The target was a FecR domain-containing protein from Hyphomicrobiales, possibly a single domain of the full protein.

Target sequence: MPNRTWITRFVVDRRGFFYAAIGAILPALKIRPASAAEEVGSVQEVKGDAFAEAEGRRRNLQRSAPLFLKDIVATGPDARLVLHLGSATTLQLGSSARLTIDRFLVNVGGDITLQSGPILFDRSEDAAPVDMQFHGSFGLIAVRGTRFFAGPSAGVFGVFVARGAVTVSAAGTEVVVRAGEGTNIPLMGGAPSAPTPWGAERIRNAMQSVQ

The site lay mainly on β-strands, taking in target Gln133, Leu140, Ala142, Thr167, Ser169, Thr173 to Val176, Arg178 and Glu181. Loops contributed Ala171, Gly172, Ala194 and Pro195.

The binder was a 126-residue nanobody with three binding loops, CDR1 to CDR3. Residues are numbered sequentially along each chain, without an antibody numbering scheme.

Starting sequence: QVQLVESGGGLVQAGGSLRLSCAASGRTDSIYIMGWYRQAPGKQRELVAAILSSGGIYYGDFVKGRFTISRGNAKNTVYLQMNSLSVEDTAVYYCAAKEGRPRQVKIRDDSAYDYWGQGTQVTVSS

Computed backbone of the complex, before any changes:
């Protein structure tokens, strides 16, 4: 039975490609689907504007939207975004945050380029810890199975640990930040400060910036 | 205890290349930093390169992309690939290691390192 192909059968929508067109087959037009990228997680909650960008294409993020490897995820000036990566990792983004999911393997970990925060990372205590690295102009944050904040705080780039410990490396200095402590990195760049306890008001402000 | 043994030094013409190796033995599972320092006659010892278990890599400012530090498959060995050598690179090159994960470390301070090798001479002729 000959198959009728209809190239214009689908309305132009968010999927935006031809499928099973009627008439001539379009062999030279190879649509490289955005979904060829590995799915690594999904949006749990969103308030305000948030989007993901991959290969020059932007999509708005709504609850349950999938997230893919190499997505650039960003939030607007009054936004809040909660992501799941795999089943046990939560990443919260506050206002005007931007990051790239460079690598993520379930139960192993990954790499994130953090262009701007604020963010709150949390690996569930019920799951095996994973190794994550966060890279940016501030330097490197290396974590294993933690809950930590990174982003603007008190006029600097702050890293605060709620649970576990993180290693912060920048400008020839490395510090280990333990639960209840934070370190400061000047926004122009520089070495992380010796870790010290953050006061309750600073902790509260940081957490409010990502909730 | 950790022992560090350097190899690969020698005489090379300006513009040439050398590859240094540092093998660590002993209780190497606690090594957090391995690196290379150099000391020319009459000068202070200075950082060439360091590699951290956390993934950080640091170079001395004079390196300017000419040298590369790397870790071997067994992770008890570090290498220093030195390219585009000049007479100013003539020095004794030392392997150094830091045991344990400190609360804070200044990677460029040679006092941060617990173990040192005997050194290997690199001589660059014009």
């Amino acid at each position: 039975m000959p198959n009728r192909t209809w190239i214009t059968r689908f309305v132009v929508d968010r999927r935006g490609f031809f499928y099973a067109a009627i008439g001539a087959i379009l062999p030279a037009l190879k649509i490289r689907p955005a979904s060829a990228a590995e799915e690594v997680g999904s949006v749990q909650e969103v308030k305000g504007d948030a989007f993901a960008e991959a290969e020059g294409r932007r999509r708005n993020l709504q609850r349950s939207a999938p997230l893919f490897l190499k997505d650039i995820v960003a939030t607007g000036p009054d936004a809040r975004l909660v992501l799941h990566l795999g089943s046990a990792t939560t990443l919260q983004l506050g206002s005007s945050a931007r990051l790239t999911i460079d690598r993520f393997l379930v139960n192993v970990g990954g790499d994130i380029t953090l262009q701007s925060g604020p963010i709150l990372f949390d690996r569930s205590e019920d799951a095996a810890p994973v190794d994550m690295q966060f890279h940016g102009s501030f330097g490197l944050i290396a974590v294993r199975g933690t809950r930590f904040f990174a982003g603007p705080s008190a006029g600097v780039f702050g890293v605060f640990v709620a649970r576990g410990a993180v290693t912060v490396s920048a400008a020839g200095t490395e510090v280990v930040v333990r639960a209840g402590e934070g370190t400061n990195i000047p926004l122009m760049g520089g070495a992380p400060s010796a870790p010290t306890p953050w006061g309750a008001e600073r902790i509260r402000n940081a957490m409010q910036s990502v909730q | 205890q950790v022992q560090l043994v350097e190899s690969g030094g020698g005489l090379v013409q300006a513009g040439g290349s050398l590859r240094l190796s540092c093998a660590a033995s002993g209780r190497t599972d606690s090594i957090y930093i391995m690196g290379w320092y150099r000391q020319a006659p009459g000068k202070q010892r200075e950082l060439v390169a360091a590699i951290l278990s956390s993934g950080g890599i640091y170079y001395g400012d004079f390196v300017k992309g000419r040298f590369t530090i790397s870790r071997g498959n067994a992770k008890n060995t570090v290498y220093l690939q030195m390219n585009s050598l000049s007479v100013e690179d003539t020095a004794v090159y030392y392997c150094a290691a830091k045991e344990g994960r400190p609360r804070q470390v200044k990677i460029r301070d040679d006092s941060a390192y617990d173990y040192w090798g005997q050194g290997t001479q690199v001589t660059v002729s014009s």

Each variant was built on the best design so far, called the template, and compared with it. All structures and outcomes were computed from models of the interface, and none was measured.

## Variant 1: positions 101 and 104

The substitutions p.Arg101Val and p.Gln104Glu removed a positive charge from CDR3 and added a negative one. The starting design could not be placed reliably on the target, so its contacts were unknown. Computed binding went down. The variant's placement was also uncertain, and neither substitution could be blamed individually.

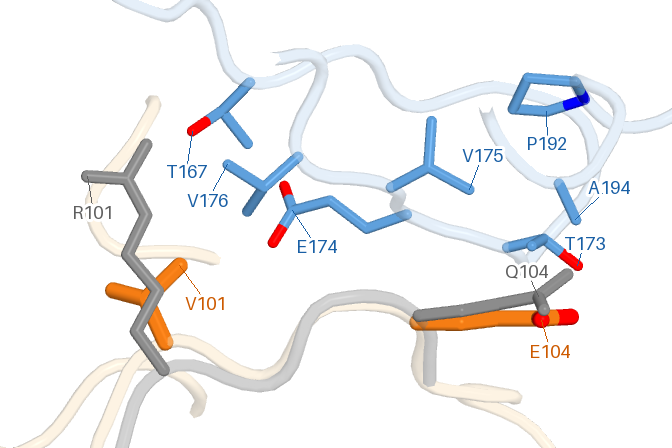
Binder p.Arg101Val and p.Gln104Glu, with old side chains gray, new ones orange, and target residues including Thr167, Val175 and Val176 blue. Dashes in these pictures mark polar contacts in a single prediction; the text follows the consensus of the predictions, so the two can differ.

## Variant 2: position 103

In CDR3, p.Arg103Tyr exchanged an arginine with undefined partners for a neutral aromatic residue. The variant ranked worse, and no dependable binding geometry emerged to explain why.

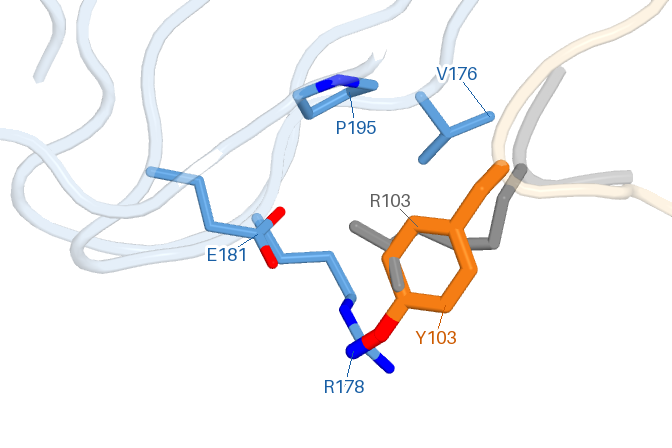
Binder p.Arg103Tyr beside target Val176, Arg178, Glu181 and Pro195.

## Variant 3: position 105

The substitution p.Val105His put a polar ring in place of a small CDR3 hydrophobe whose contacts were likewise unknown. It was predicted to be damaging. The complex remained ill defined, leaving the cause open.

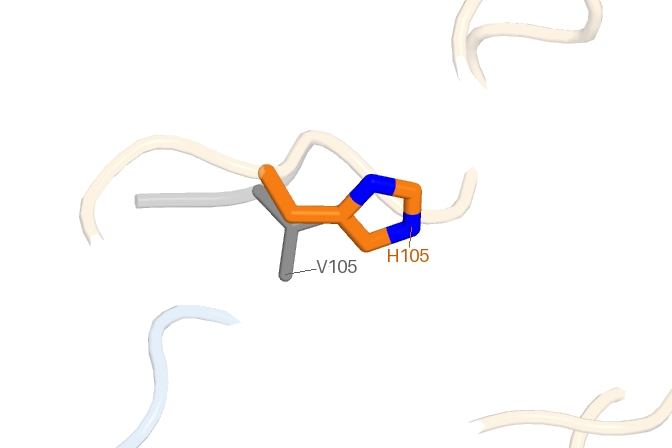
Binder p.Val105His, with the old binder laid onto the new pose and no target residue near enough to draw.

## Variant 4: positions 32 and 56

Here p.Tyr32Phe removed a hydroxyl from CDR1, while p.Gly56Phe added a bulky ring to CDR2. Neither original residue had established contacts. By the model, this variant was less likely to bind. Its orientation stayed uncertain, and the two effects could not be separated.

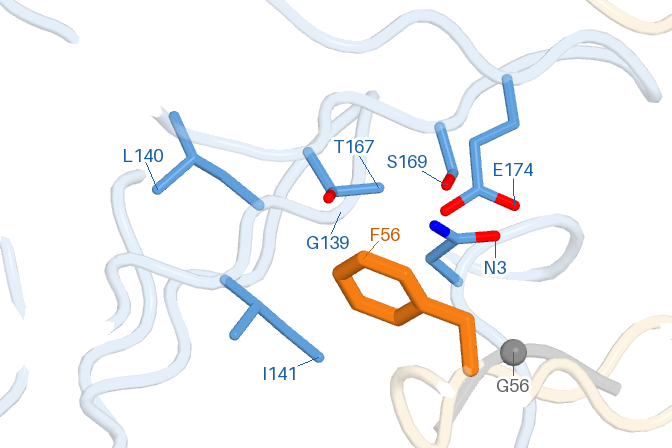
Binder p.Gly56Phe with target residues including Leu140, Ser169 and Glu174.

## Variant 5: position 52

In CDR2, p.Leu52Thr replaced a leucine, also without known partners, with a smaller residue bearing a hydroxyl. Computed binding went up, and this variant became the template.

The nanobody now had a defined position, with Thr52 lying against target Glu174 and hydrogen-bonding to it. A carboxylate at an interface needs donors to replace the water it loses, and threonine probably supplied one where leucine could not.

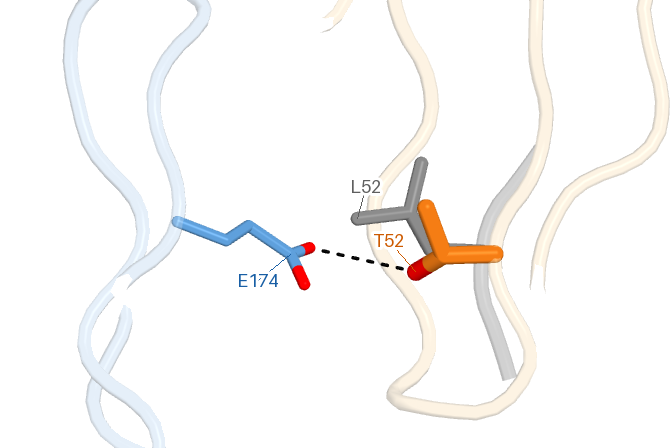
Binder p.Leu52Thr beside target Glu174.

## Variant 6: position 103

The substitution p.Arg103Leu altered a well-connected CDR3 residue. Arg103 had hydrogen-bonded to the backbone of target Val176, partly through its own backbone, formed a salt bridge with Glu181, and rested against Arg178 despite their like charges. The variant ranked far worse and could no longer be placed with confidence. Leucine lacks arginine's reach, charge and side-chain donors, any of which may have mattered.

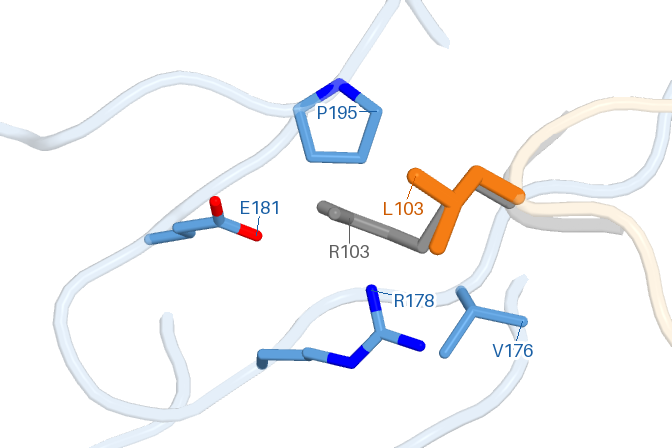
Binder p.Arg103Leu with target Val176, Arg178, Glu181 and Pro195.

## Variant 7: positions 101 and 106

Together, p.Arg101Tyr and p.Lys106Leu removed two positive charges from CDR3. Arg101 had hydrogen-bonded to target Thr167 and leaned on Val176, whereas Lys106 only grazed Gly172 and Thr173. Computed binding fell sharply, and no new contacts could be assigned. Arg101's closer involvement made its loss the likelier cause, but neither substitution was tested alone.

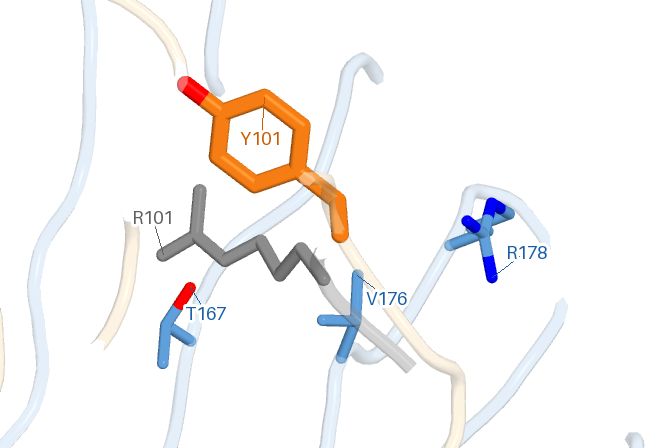
Binder p.Arg101Tyr near target Thr167, Val176 and Arg178.

## Variant 8: position 52

With p.Thr52Tyr, the CDR2 residue that had touched and hydrogen-bonded to target Glu174 kept a hydroxyl but grew much larger. The change was predicted to be severely damaging, and the binding geometry became uncertain. Since threonine outranked both leucine and tyrosine, the position probably needed a donor held close to the backbone.

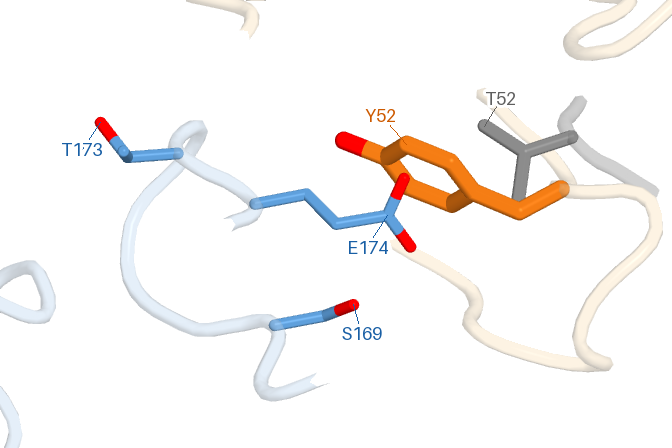
Binder p.Thr52Tyr alongside target Ser169, Thr173 and Glu174.

## Variant 9: position 56

The CDR2 substitution p.Gly56Lys added a long, positive side chain where glycine had just brushed target Glu174. By the model, the variant was much less likely to bind, and it had no reliable placement. Any attraction to the glutamate may have been outweighed by crowding or by the loss of glycine's backbone freedom.

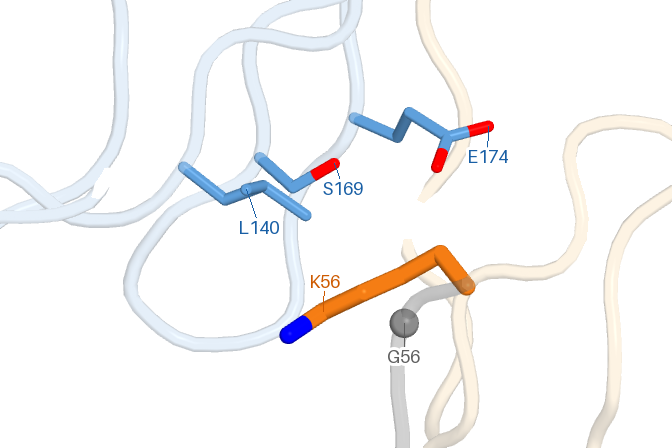
Binder p.Gly56Lys near target Leu140, Ser169 and Glu174.

## Variant 10: positions 102 and 103

The substitutions p.Pro102Leu and p.Arg103Lys changed CDR3 neighbours. Pro102 had made glancing contact with target Val176, while Arg103 engaged Val176, Arg178 and Glu181. Computed binding dropped steeply, leaving no trustworthy contacts. Keeping the positive charge was not enough in this pair; the loss of proline's rigidity, arginine's guanidinium group or both could have been responsible.

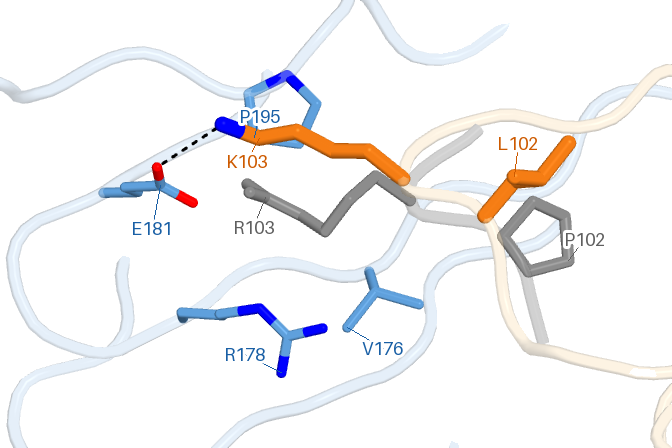
Binder p.Pro102Leu and p.Arg103Lys with target Val176, Arg178, Glu181 and Pro195.

## Variant 11: position 107

In CDR3, p.Ile107Lys replaced an isoleucine that had sat against target Gly172 and shared a backbone hydrogen bond with it. This variant ranked far worse. Its position on the target was unresolved, but glycine offers no countercharge, so a nonpolar side chain probably suited this surface better.

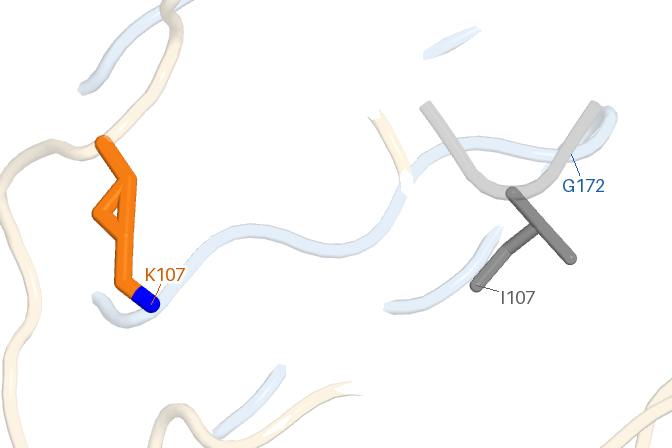
Binder p.Ile107Lys, laid onto the template's pose, beside target Gly172.

## Variant 12: position 103

The substitution p.Arg103Glu reversed the charge of the CDR3 residue that had contacted target Val176, Arg178 and Glu181. It was predicted to be damaging, though less severely than leucine, and gave no dependable complex. Glutamate might have been repelled by Glu181 while gaining some compensation from Arg178.

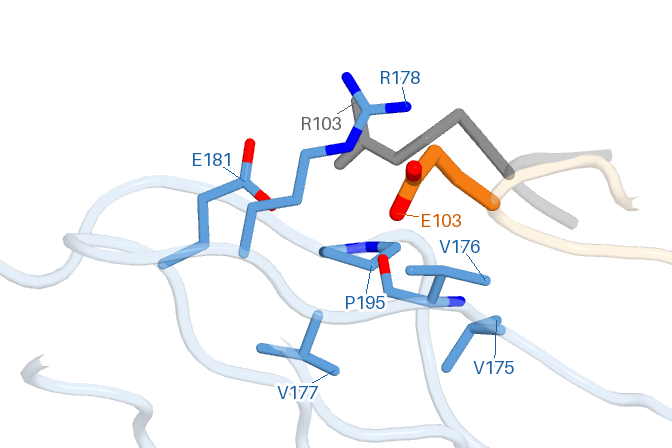
Binder p.Arg103Glu, laid onto the template's pose, with target residues including Val176, Arg178 and Glu181.

## Variant 13: position 107

With p.Ile107Leu, the CDR3 isoleucine lying against target Gly172 was exchanged for its isomer. Computed binding rose greatly, and the variant became the template.

Leu107 kept both the packing and the backbone hydrogen bond with Gly172. Elsewhere, binder Tyr58 gained contact with target Ala171 and lost its hydrogen bond to Glu174. Moving the side-chain branch away from the backbone may have let the loops settle more comfortably, although the contacts did not explain so large a gain.

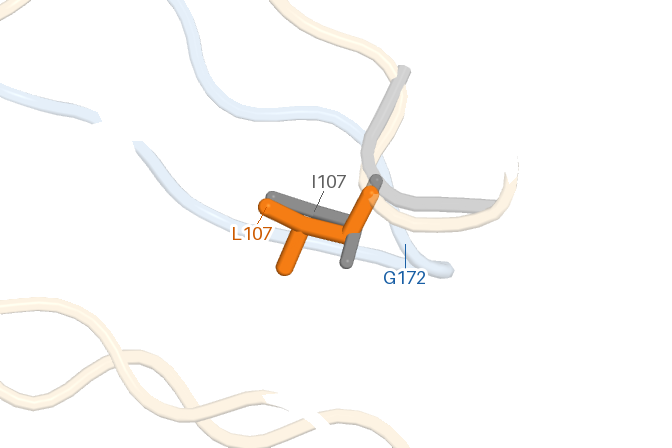
Binder p.Ile107Leu beside target Gly172.

## Variant 14: positions 53 and 110

This variant combined p.Ser53Gly in CDR2 with p.Asp110Glu in CDR3. Neither original residue had touched the target consistently. The pair was predicted to be advantageous, and both substitutions entered the template. The new residues made no persistent target contacts either, suggesting an indirect effect on loop shape that could not be credited to either alone.

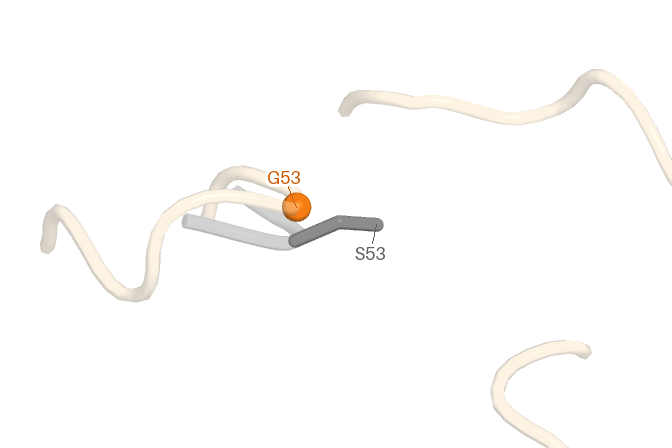
Binder p.Ser53Gly, with no target residue near enough to draw.

## Variant 15: position 56

The substitution p.Gly56Trp placed a large indole where the CDR2 glycine had lightly touched target Leu140, Ser169 and Glu174. The variant ranked worse.

Trp56 pressed against those residues and also target Gly139 and Ile141. However, binder Tyr32 lost its packing against Glu174, and binder Ser54 lost both its backbone hydrogen bond to Gln133 and its contact with Thr167. The added bulk probably displaced neighbouring interactions, a reading consistent with the phenylalanine and lysine variants.

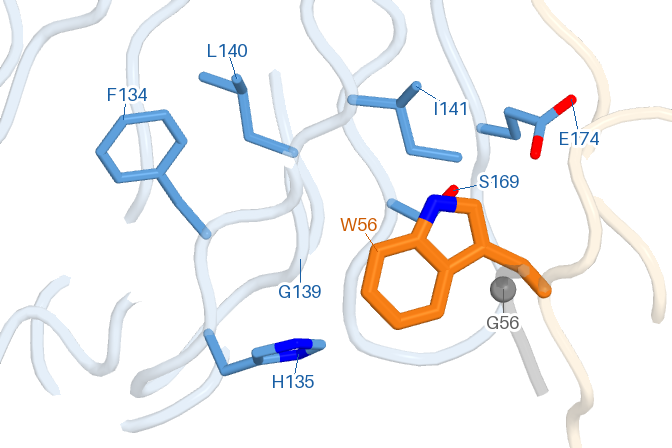
Binder p.Gly56Trp among target residues including Gly139, Leu140, Ile141, Ser169 and Glu174.

## The resulting design and its site

Variant 14 was the best overall and ranked far better than the start. It carried p.Leu52Thr, p.Ser53Gly, p.Ile107Leu and p.Asp110Glu.

Final sequence: QVQLVESGGGLVQAGGSLRLSCAASGRTDSIYIMGWYRQAPGKQRELVAAITGSGGIYYGDFVKGRFTISRGNAKNTVYLQMNSLSVEDTAVYYCAAKEGRPRQVKLRDESAYDYWGQGTQVTVSS

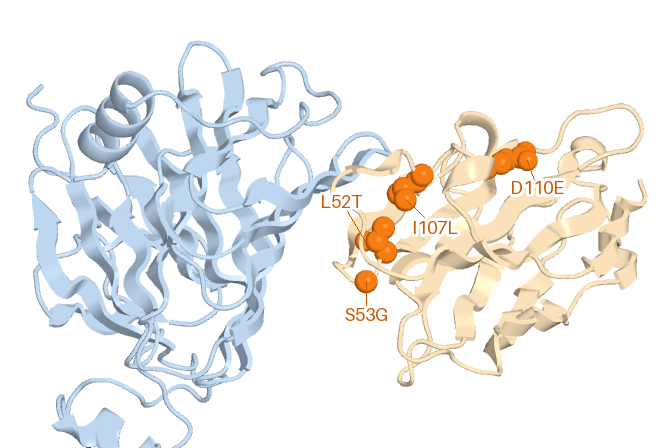
The whole final complex, with the target pale blue, the binder pale orange and side chains differing from the start as orange spheres.

The predictions favored a CDR3 running alongside the target strand and adjoining loop, with binder Arg103, Val105 and Leu107 bonding backbone to backbone with target Val176, Glu174 and Gly172, respectively. Position 103 did best with arginine, which reached target Glu181, and position 107 with nonpolar leucine. Binder Arg101 engaged target Thr167 and Val176, while binder Gln104 lay against Val175 and Ala194, though neither was varied alone.

They also favored hydroxyl-bearing residues around target Glu174, supplied by binder Tyr32, Ser54 and a compact Thr52, with binder Tyr58 covering target Ala171 and Gly172. They weighed against replacing Arg103, putting lysine at 107, enlarging residue 52, or exchanging Gly56 for a large side chain, even one that made new contacts of its own.